Interviewer: A phenylalanine on one of the target's strands sits in the middle of this site. The target is a HicB-like antitoxin domain protein from an unclassified Picosynechococcus: MHWTVMVHKDEGSSFGVTVPDLPGCFSAGNSLEEALEQAKEAIELHLEAMLEDGEAIPMPRKRSEYPGDTDAIYALVEIDDRLVDGVTERINLTIPSWANSQIERYAKRTGNSKSGLMWRATLDQIQRETTPTID

The starting binder is a nanobody, numbered sequentially along its chain: QVQLQESGGGLVQPGGSLRLSCAASGSVSSILWMGWYRQAPGKQRELVAAILSTGFRYYADSVKGRFTISRDNAKNTVYLQMNSLKPEDTAVYYCTAQIRYSFRLYWGQGTQVTVSS

Structure prediction before any mutation:
């Protein structure tokens, strides 16, 4: 899962980070690298707190969907979906065995769980169908 | 640790103005950001405005152009100037702070803002 972050540099040496899709998720660092590392940890904890409160995790918007800001640097921060495993539901599925084999091989090759791959891919498709793509 | 003391709430007519204050004490040099959440009856809390230690200011879309956050470093106090108030701004406003390298949020006790004819 990738989250867009906005990096703002003050007139000194510090970098501030905001996460547009997660209001209240902030970080800072003395370098761009530190600020992005701190942003990753901040996002992880922010999502964990939302799950504890029973809040739905918002779908991250793509970079093209954000208002422009000529003074900001935009970056992508990758968050491992396994780090947000909080409240889960067990479901039973019936799928063709050949399809299951393909899903299992792909999940293994990409370092994903089968269930994580399936729900994340479905949410990505839903977002594509409900959000116009402008490039 | 950080302690937060808010003031400045009250009753105001639509189109009016209020200024909220929040004084921080304790480990103030470690603050990453200070700001304001609000919660209206029956709704989830929402971040209204924040000022980062870097000076960057965040505003929710619903308040941009009407609210201004500022900081007085000598007093470790942040202010929220709320102009052109609407009935939809009625809520309890909570001062909030986060310390660097900590994910703990500190909260004030809340101050009521009511915008009504």
């Amino acid at each position: 899962m990738h989250w867009t972050v906005m990096v703002h540099k003050d007139e000194g040496s510090s970098f501030g980070v905001t996460v547009p899709d997660l209001p209240g998720c902030f970080s800072a660092g003395n370098s761009l690298e530190e600020a992005l590392e701190q942003a990753k940890e901040a996002i992880e904890l922010h999502l964990e707190a939302m799950l504890e409160d029973g809040e739905a995790i918002p779908m991250p918007r793509k970079r093209s969907e954000y208002p422009g800001d000529t003074d900001a640097i935009y970056a992508l921060v990758e968050i491992d979906d396994r780090l947000v495993d909080g409240v889960t539901e067990r479901i039973n599925l019936t799928i063709p065995s050949w399809a299951n084999s393909q899903i299992e091989r792909y999940a293994k090759r990409t370092g994903n769980s089968k269930s994580g791959l399936m729900w994340r891919a479905t949410l990505d498709q839903i977002q594509r169908e409900t959000t116009p793509t402008i490039d | 640790q950080v302690q937060l003391q808010e003031s400045g709430g009250g009753l105001v007519q639509p189109g009016g103005s209020l200024r909220l204050s929040c004084a921080a004490s304790g480990s103030v040099s470690s603050i990453l950001w200070m700001g304001w959440y609000r919660q209206a009856p029956g709704k989830q809390r929402e971040l209204v405005a924040a000022i980062l230690s870097t000076g960057f200011r965040y505003y929710a879309d619903s308040v941009k152009g009407r609210f201004t956050i500022s900081r007085d470093n000598a007093k470790n106090t942040v202010y929220l100037q709320m102009n052109s108030l609407k009935p939809e701004d009625t809520a309890v406003y909570y001062c909030t702070a986060q310390i660097r390298y900590s994910f703990r949020l500190y909260w004030g006790q809340g101050t009521q803002v009511t915008v009504s004819s």

What surrounds that ring?

Designer: Binder residues L32, W33, L47, A50, L52 and Y58 all touch it; it is the target's F26. The binder's CDR3 loop reaches a neighboring helix. All structures here are modeled, so every effect on binding is a prediction rather than a measurement.

Interviewer: Take A50→I + F56→M, in the binder's CDR2. A50 rests on target F26, and F56 on target H8 and T18. Better or worse than the start?

Designer: Far worse, by prediction. No convincing bound arrangement emerges. Isoleucine may crowd F26, or flexible methionine may replace the ring poorly.

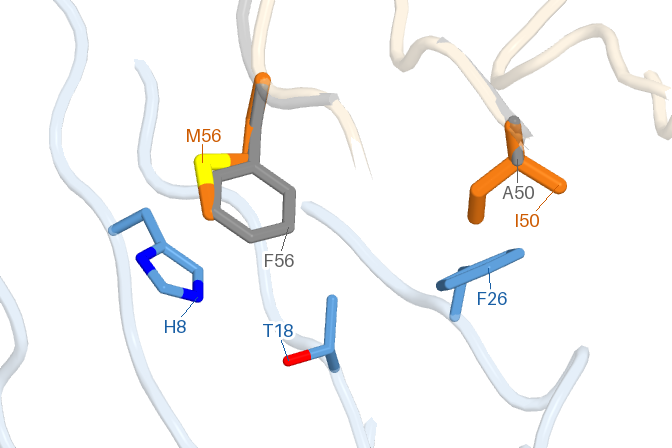
A50→I + F56→M overlaid on the earlier pose near H8, T18 and F26, with old side chains gray, new ones orange and target residues blue. Only one of the repeated predictions is pictured each time, with dashes for its possible hydrogen bonds; only those that persist from model to model count as bonds in the text.

Interviewer: Is L52→S + F56→L an upgrade? L52 is another CDR2 contact with target F26, and F56 covers target H8 and T18.

Designer: No, a large predicted downgrade, with no reliable docking. Both side chains shrink, which plausibly leaves the target's strands less well covered.

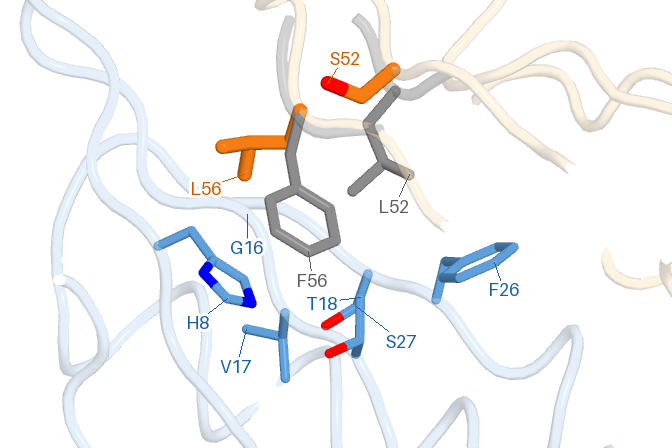
L52→S + F56→L overlaid on the earlier pose near H8, T18 and F26.

Interviewer: Rate T54→H + Y101→N for affinity. In CDR2, T54 grazes target D10 and S14 through G16; in CDR3, Y101 lies against target Q38.

Designer: Negative, the prediction says. H54 hydrogen-bonds to the target's H8 backbone and packs against G16, but N101 hardly reaches Q38. Losing the tyrosine's broad face may outweigh the new bond.

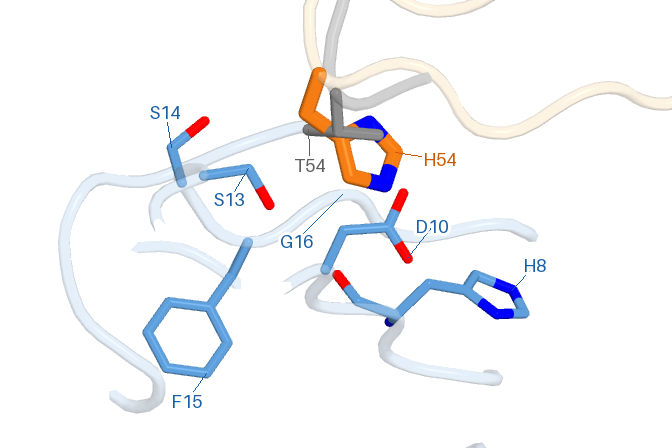
T54→H beside target H8, S14, F15 and G16.

Interviewer: A50 and L52 both touch target F26. Would A50→L + L52→F bind better or worse?

Designer: Worse, in the model. Both still meet F26, and F52 adds target S27 and A28, but the binder sits differently. The extra bulk probably forces a less favorable fit.

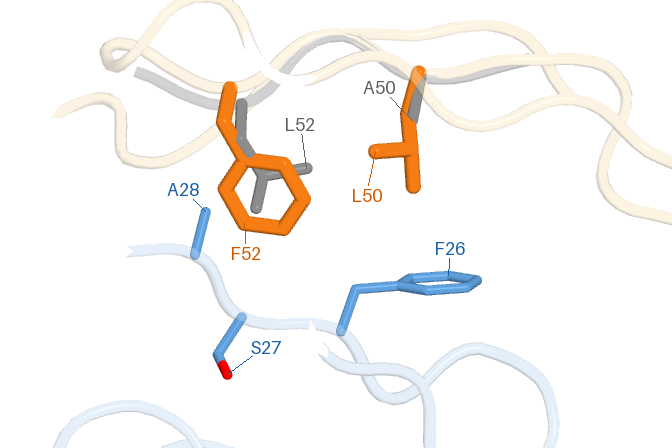
A50→L + L52→F near target F26, S27 and A28, with the old binder overlaid on the new pose.

Interviewer: Is L32→I + F56→Y an upgrade? L32, in CDR1, touches target F26 and S27, while F56 touches H8 and T18.

Designer: More of a predicted sidegrade, so the start remains the working design. The binder shifts: I32 meets target S27 and A28, and Y56 keeps the old contacts. L52 gains target G16 and T18, and R100 hydrogen-bonds to target N30, but Y58 leaves F26. Gains and losses seem to cancel.

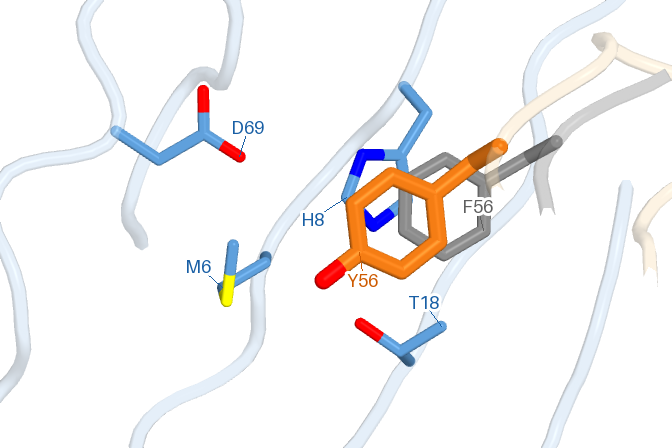
F56→Y beside target M6, H8, T18 and D69.

Interviewer: Rate L52→R + F103→L. L52 lies on target F26, and CDR3's F103 on L45 of the target helix.

Designer: Strongly negative, most likely; the model finds no dependable placement. Arginine brings charge to a greasy contact, and leucine offers the helix less surface. Either could be responsible.

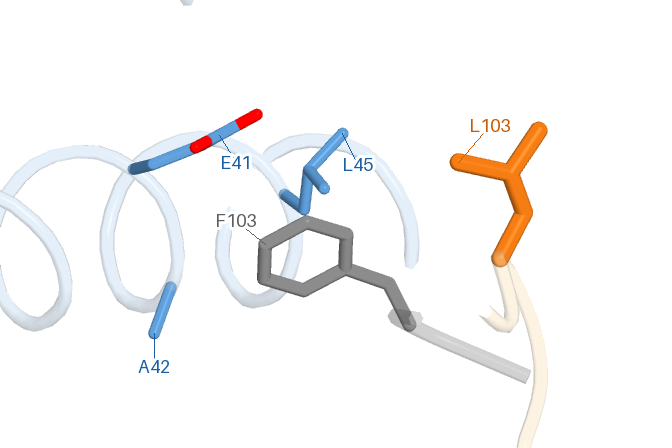
F103→L overlaid on the earlier pose near target E41, A42 and L45.

Interviewer: L32→R + L52→A replaces two leucines that touch target F26, with L32 also on S27. Better or worse?

Designer: Neither; predicted binding is about the same, and it isn't kept. In a different pose, R32 hydrogen-bonds to target Q38 and forms a salt bridge with E41, while A52 only brushes F26 and A28. The polar contacts may compensate for lost packing.

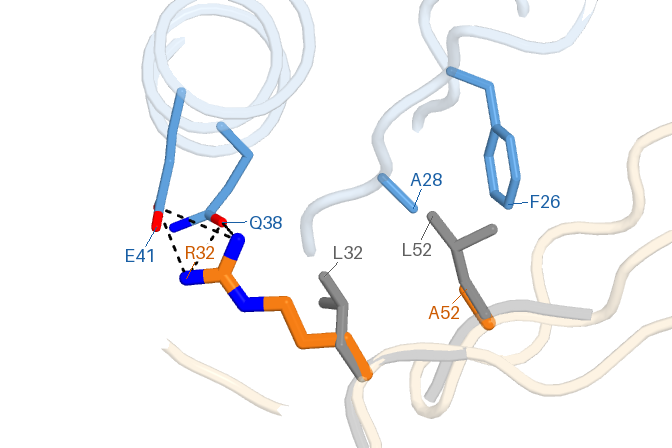
L32→R + L52→A near target F26, A28, Q38 and E41, with the old binder overlaid on the new pose.

Interviewer: Is L52→W + F56→N an upgrade? The old residues cover target F26, and H8 and T18, respectively.

Designer: No, a steep predicted downgrade, without a credible complex. Tryptophan may be too large beside F26, though asparagine's part can't be separated out.

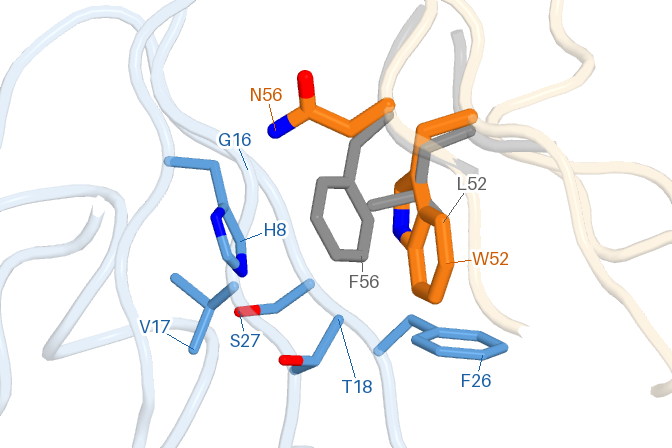
L52→W + F56→N overlaid on the earlier pose near target H8, T18 and F26.

Interviewer: Rate Y58→D + R100→Q. CDR2's Y58 touches target F26; CDR3's R100 has no stable partner.

Designer: Positive, by prediction, and this becomes the working design. D58 still touches F26, and Q100 hydrogen-bonds to the target's A28 backbone. The binder shifts, bringing its Q44 against target E55 and its F56 against target M6. Shorter side chains may let it settle better, but neither change can claim the credit alone.

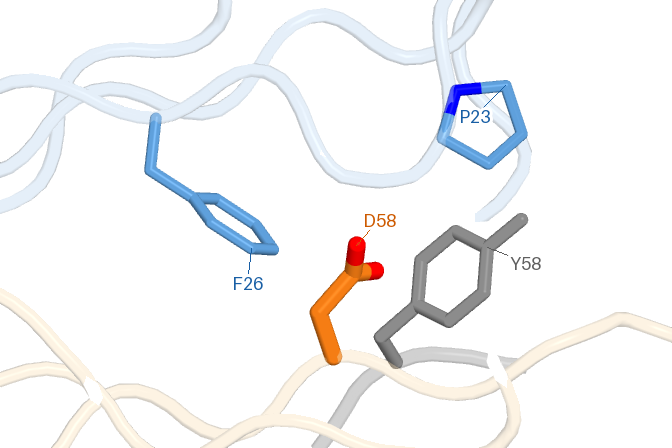
Y58→D beside target P23 and F26.

Interviewer: Now F56 touches target M6, H8 and T18, and F103 touches target E41 and L45. Would F56→T + F103→Y bind better or worse than the working design?

Designer: Better, in the model, so both carry forward. T56 keeps only H8, while Y103 keeps L45 and hydrogen-bonds to target R90. Binder L52 and T54 now pack on target G16, and D58 on T18, although the Q44 contact, the Q100 bond and L32's contact with target A28 disappear. Threonine may let CDR2 lie closer, while tyrosine adds a hydroxyl without sacrificing the ring.

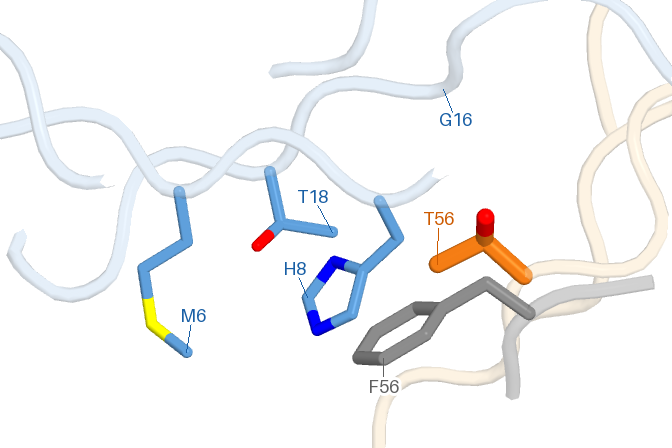
F56→T beside target M6, H8, G16 and T18.

Interviewer: Is D58→Y + Y103→H an upgrade? D58 touches target T18 and F26; Y103 touches L45 and bonds to R90.

Designer: No, a major predicted downgrade, with no trustworthy pose. Histidine may cover L45 poorly, or tyrosine at 58 may no longer suit the shifted binder.

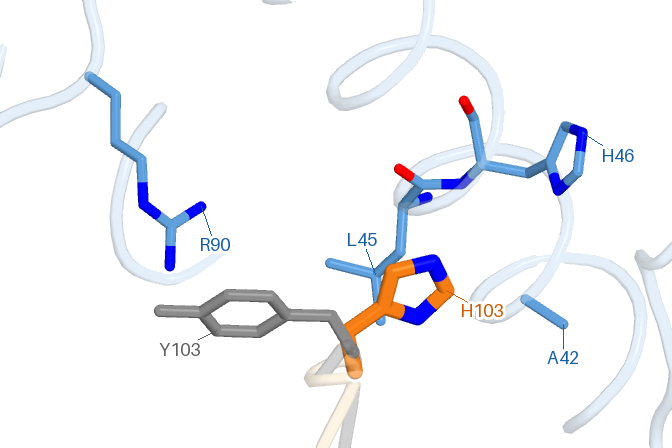
Y103→H overlaid on the earlier pose near target A42, L45, H46 and R90.

Interviewer: Rate T56→V + D58→Y. T56 rests on target H8, and D58 on T18 and F26.

Designer: Strongly negative, most likely. V56 still meets H8, and Y58 meets F26 but not T18. Those small differences hardly explain so large a drop.

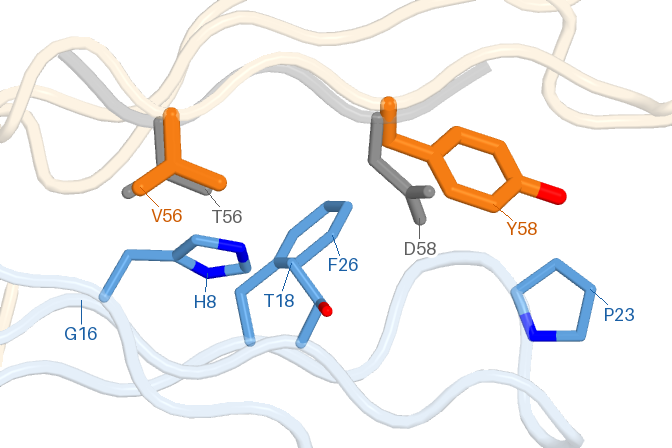
T56→V + D58→Y beside target H8, T18 and F26.

Interviewer: Consider L32→E + R104→L. L32 lies against target F26 and S27, while CDR3's R104 has no lasting contact. Better or worse?

Designer: Much worse, by prediction; the binder finds no clear seat. Arginine was tolerated at 32 in another pose, so charge alone is an unlikely explanation. A negative charge near target E41 might be unfavorable, or R104 might matter indirectly.

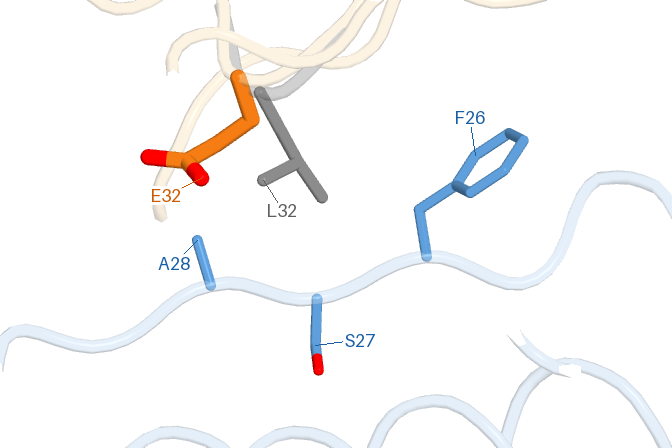
L32→E overlaid on the earlier pose near target F26, S27 and A28.

Interviewer: Is T56→Y + D58→V an upgrade? Again, T56 touches target H8, and D58 touches T18 and F26.

Designer: No, a predicted downgrade. Y56 reaches H8 and T18, and V58 keeps F26, but binder L47 loses F26 and L52 loses target G16. The ring may prop CDR2 away from the strands, though valine could contribute too.

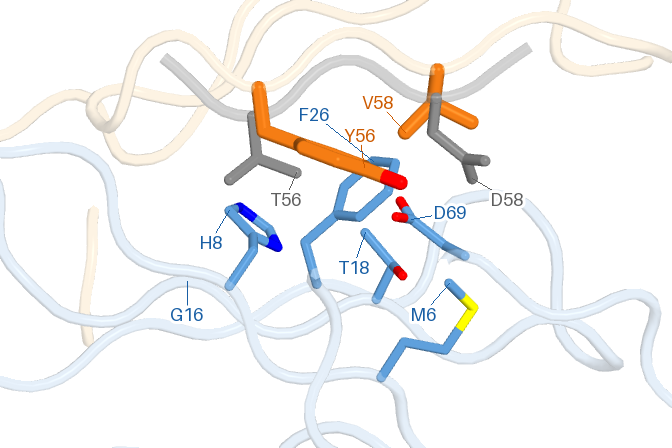
T56→Y + D58→V beside target H8, G16, T18 and F26.

Interviewer: Rate L32→M + D58→M. Both old residues touch target F26, with L32 also on S27 and D58 on T18.

Designer: Very negative, the model suggests, with no well-defined complex. Methionine is hydrophobic, but two long, flexible chains may fit around F26 less precisely than the shorter ones.

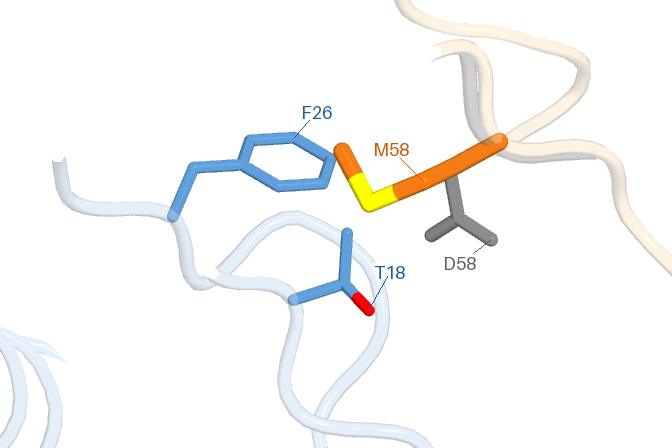
D58→M overlaid on the earlier pose near target T18 and F26.

Interviewer: What about V28→T + L105→D, in the binder's CDR1 and CDR3? Neither old residue steadily touches the target. Better or worse?

Designer: Better, by prediction, and both join the working design. The new residues make no stable contact either. Elsewhere, L32 regains target A28, L47 adds target G24, and Y101 hydrogen-bonds to target E34. The more polar side chains may alter how the loops sit, but that is a guess.

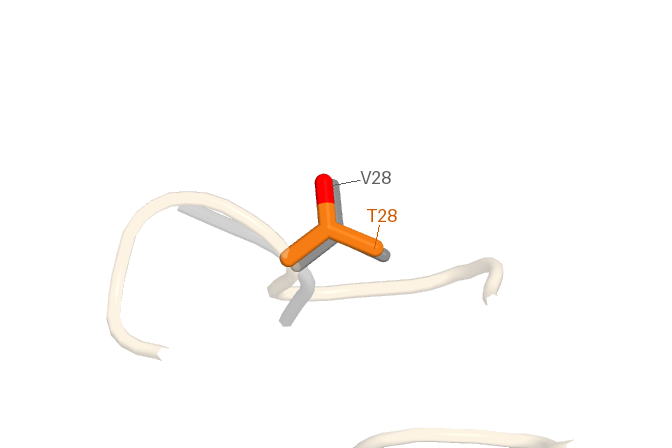
V28→T, with no target residue close enough to be drawn.

Interviewer: Is D58→Y + Y101→D an upgrade? D58 touches target T18 and F26; Y101 lies on Q38 and bonds to E34.

Designer: No, a severe predicted downgrade, without a believable pose. Aspartate removes the ring and puts negative charge near E34, which may repel it. Restoring tyrosine at 58 has also accompanied earlier losses.

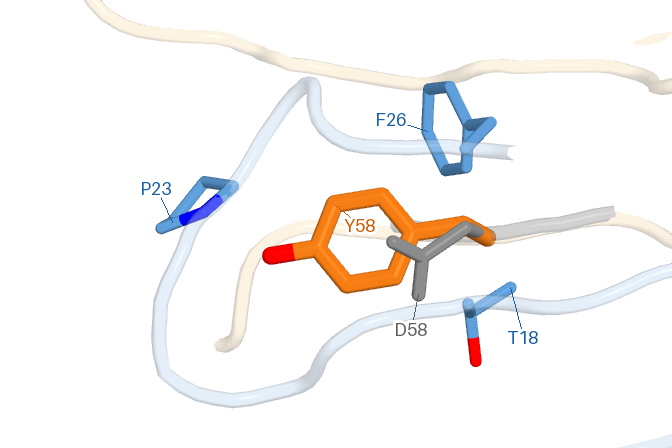
D58→Y overlaid on the earlier pose near target T18, P23 and F26.

Interviewer: Rate L52→G + Y103→K. L52 touches target G16 and F26. Y103 now hydrogen-bonds to target Q38, including its backbone, and packs against E41, A42 and L45.

Designer: Strongly negative, most likely; no convincing docking remains. Glycine removes the side chain covering F26, and lysine probably cannot reproduce tyrosine's flat contact with the helix.

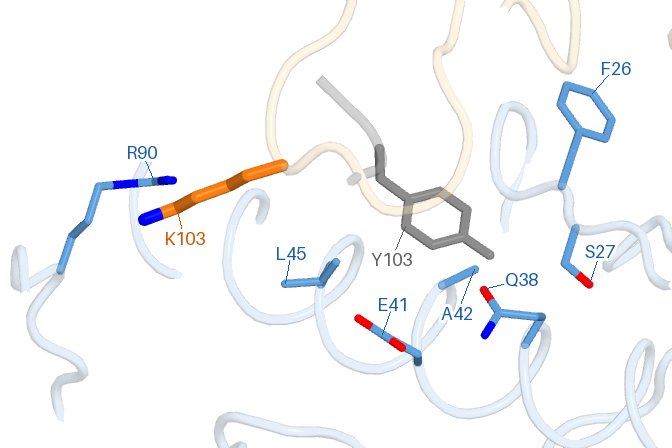
Y103→K overlaid on the earlier pose near target Q38, E41, A42 and L45.

Interviewer: Which design comes out best overall?

Designer: The one carrying V28→T + F56→T + Y58→D + R100→Q + F103→Y + L105→D. It is predicted to bind far better than the start, with a confidently modeled interface: QVQLQESGGGLVQPGGSLRLSCAASGSTSSILWMGWYRQAPGKQRELVAAILSTGTRDYADSVKGRFTISRDNAKNTVYLQMNSLKPEDTAVYYCTAQIQYSYRDYWGQGTQVTVSS

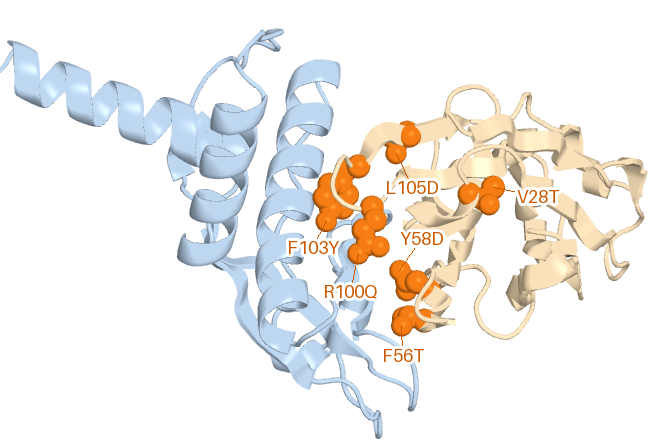
The whole final complex, with the target pale blue, the binder pale orange and side chains that differ from the start as orange spheres.

Interviewer: So what does this target want from a binder?

Designer: The predictions favor a mostly hydrophobic cradle for target F26, built from binder L32, W33, L47, A50 and L52, with 50 small and 52 medium-sized. Beside it they favor short polar residues: T54 on target S14 through G16, T56 on H8, and D58 on T18 and F26. On the target helix they favor two tyrosines that both pack and hydrogen-bond, Y101 at E34 and Q38, and Y103 from Q38 to L45.

They argue against extra bulk at 50 and 52, trimming 52 without compensating contacts, replacing D58 once it is in place, and giving up either tyrosine ring. Every change came paired with another, so these preferences are inferences about combinations.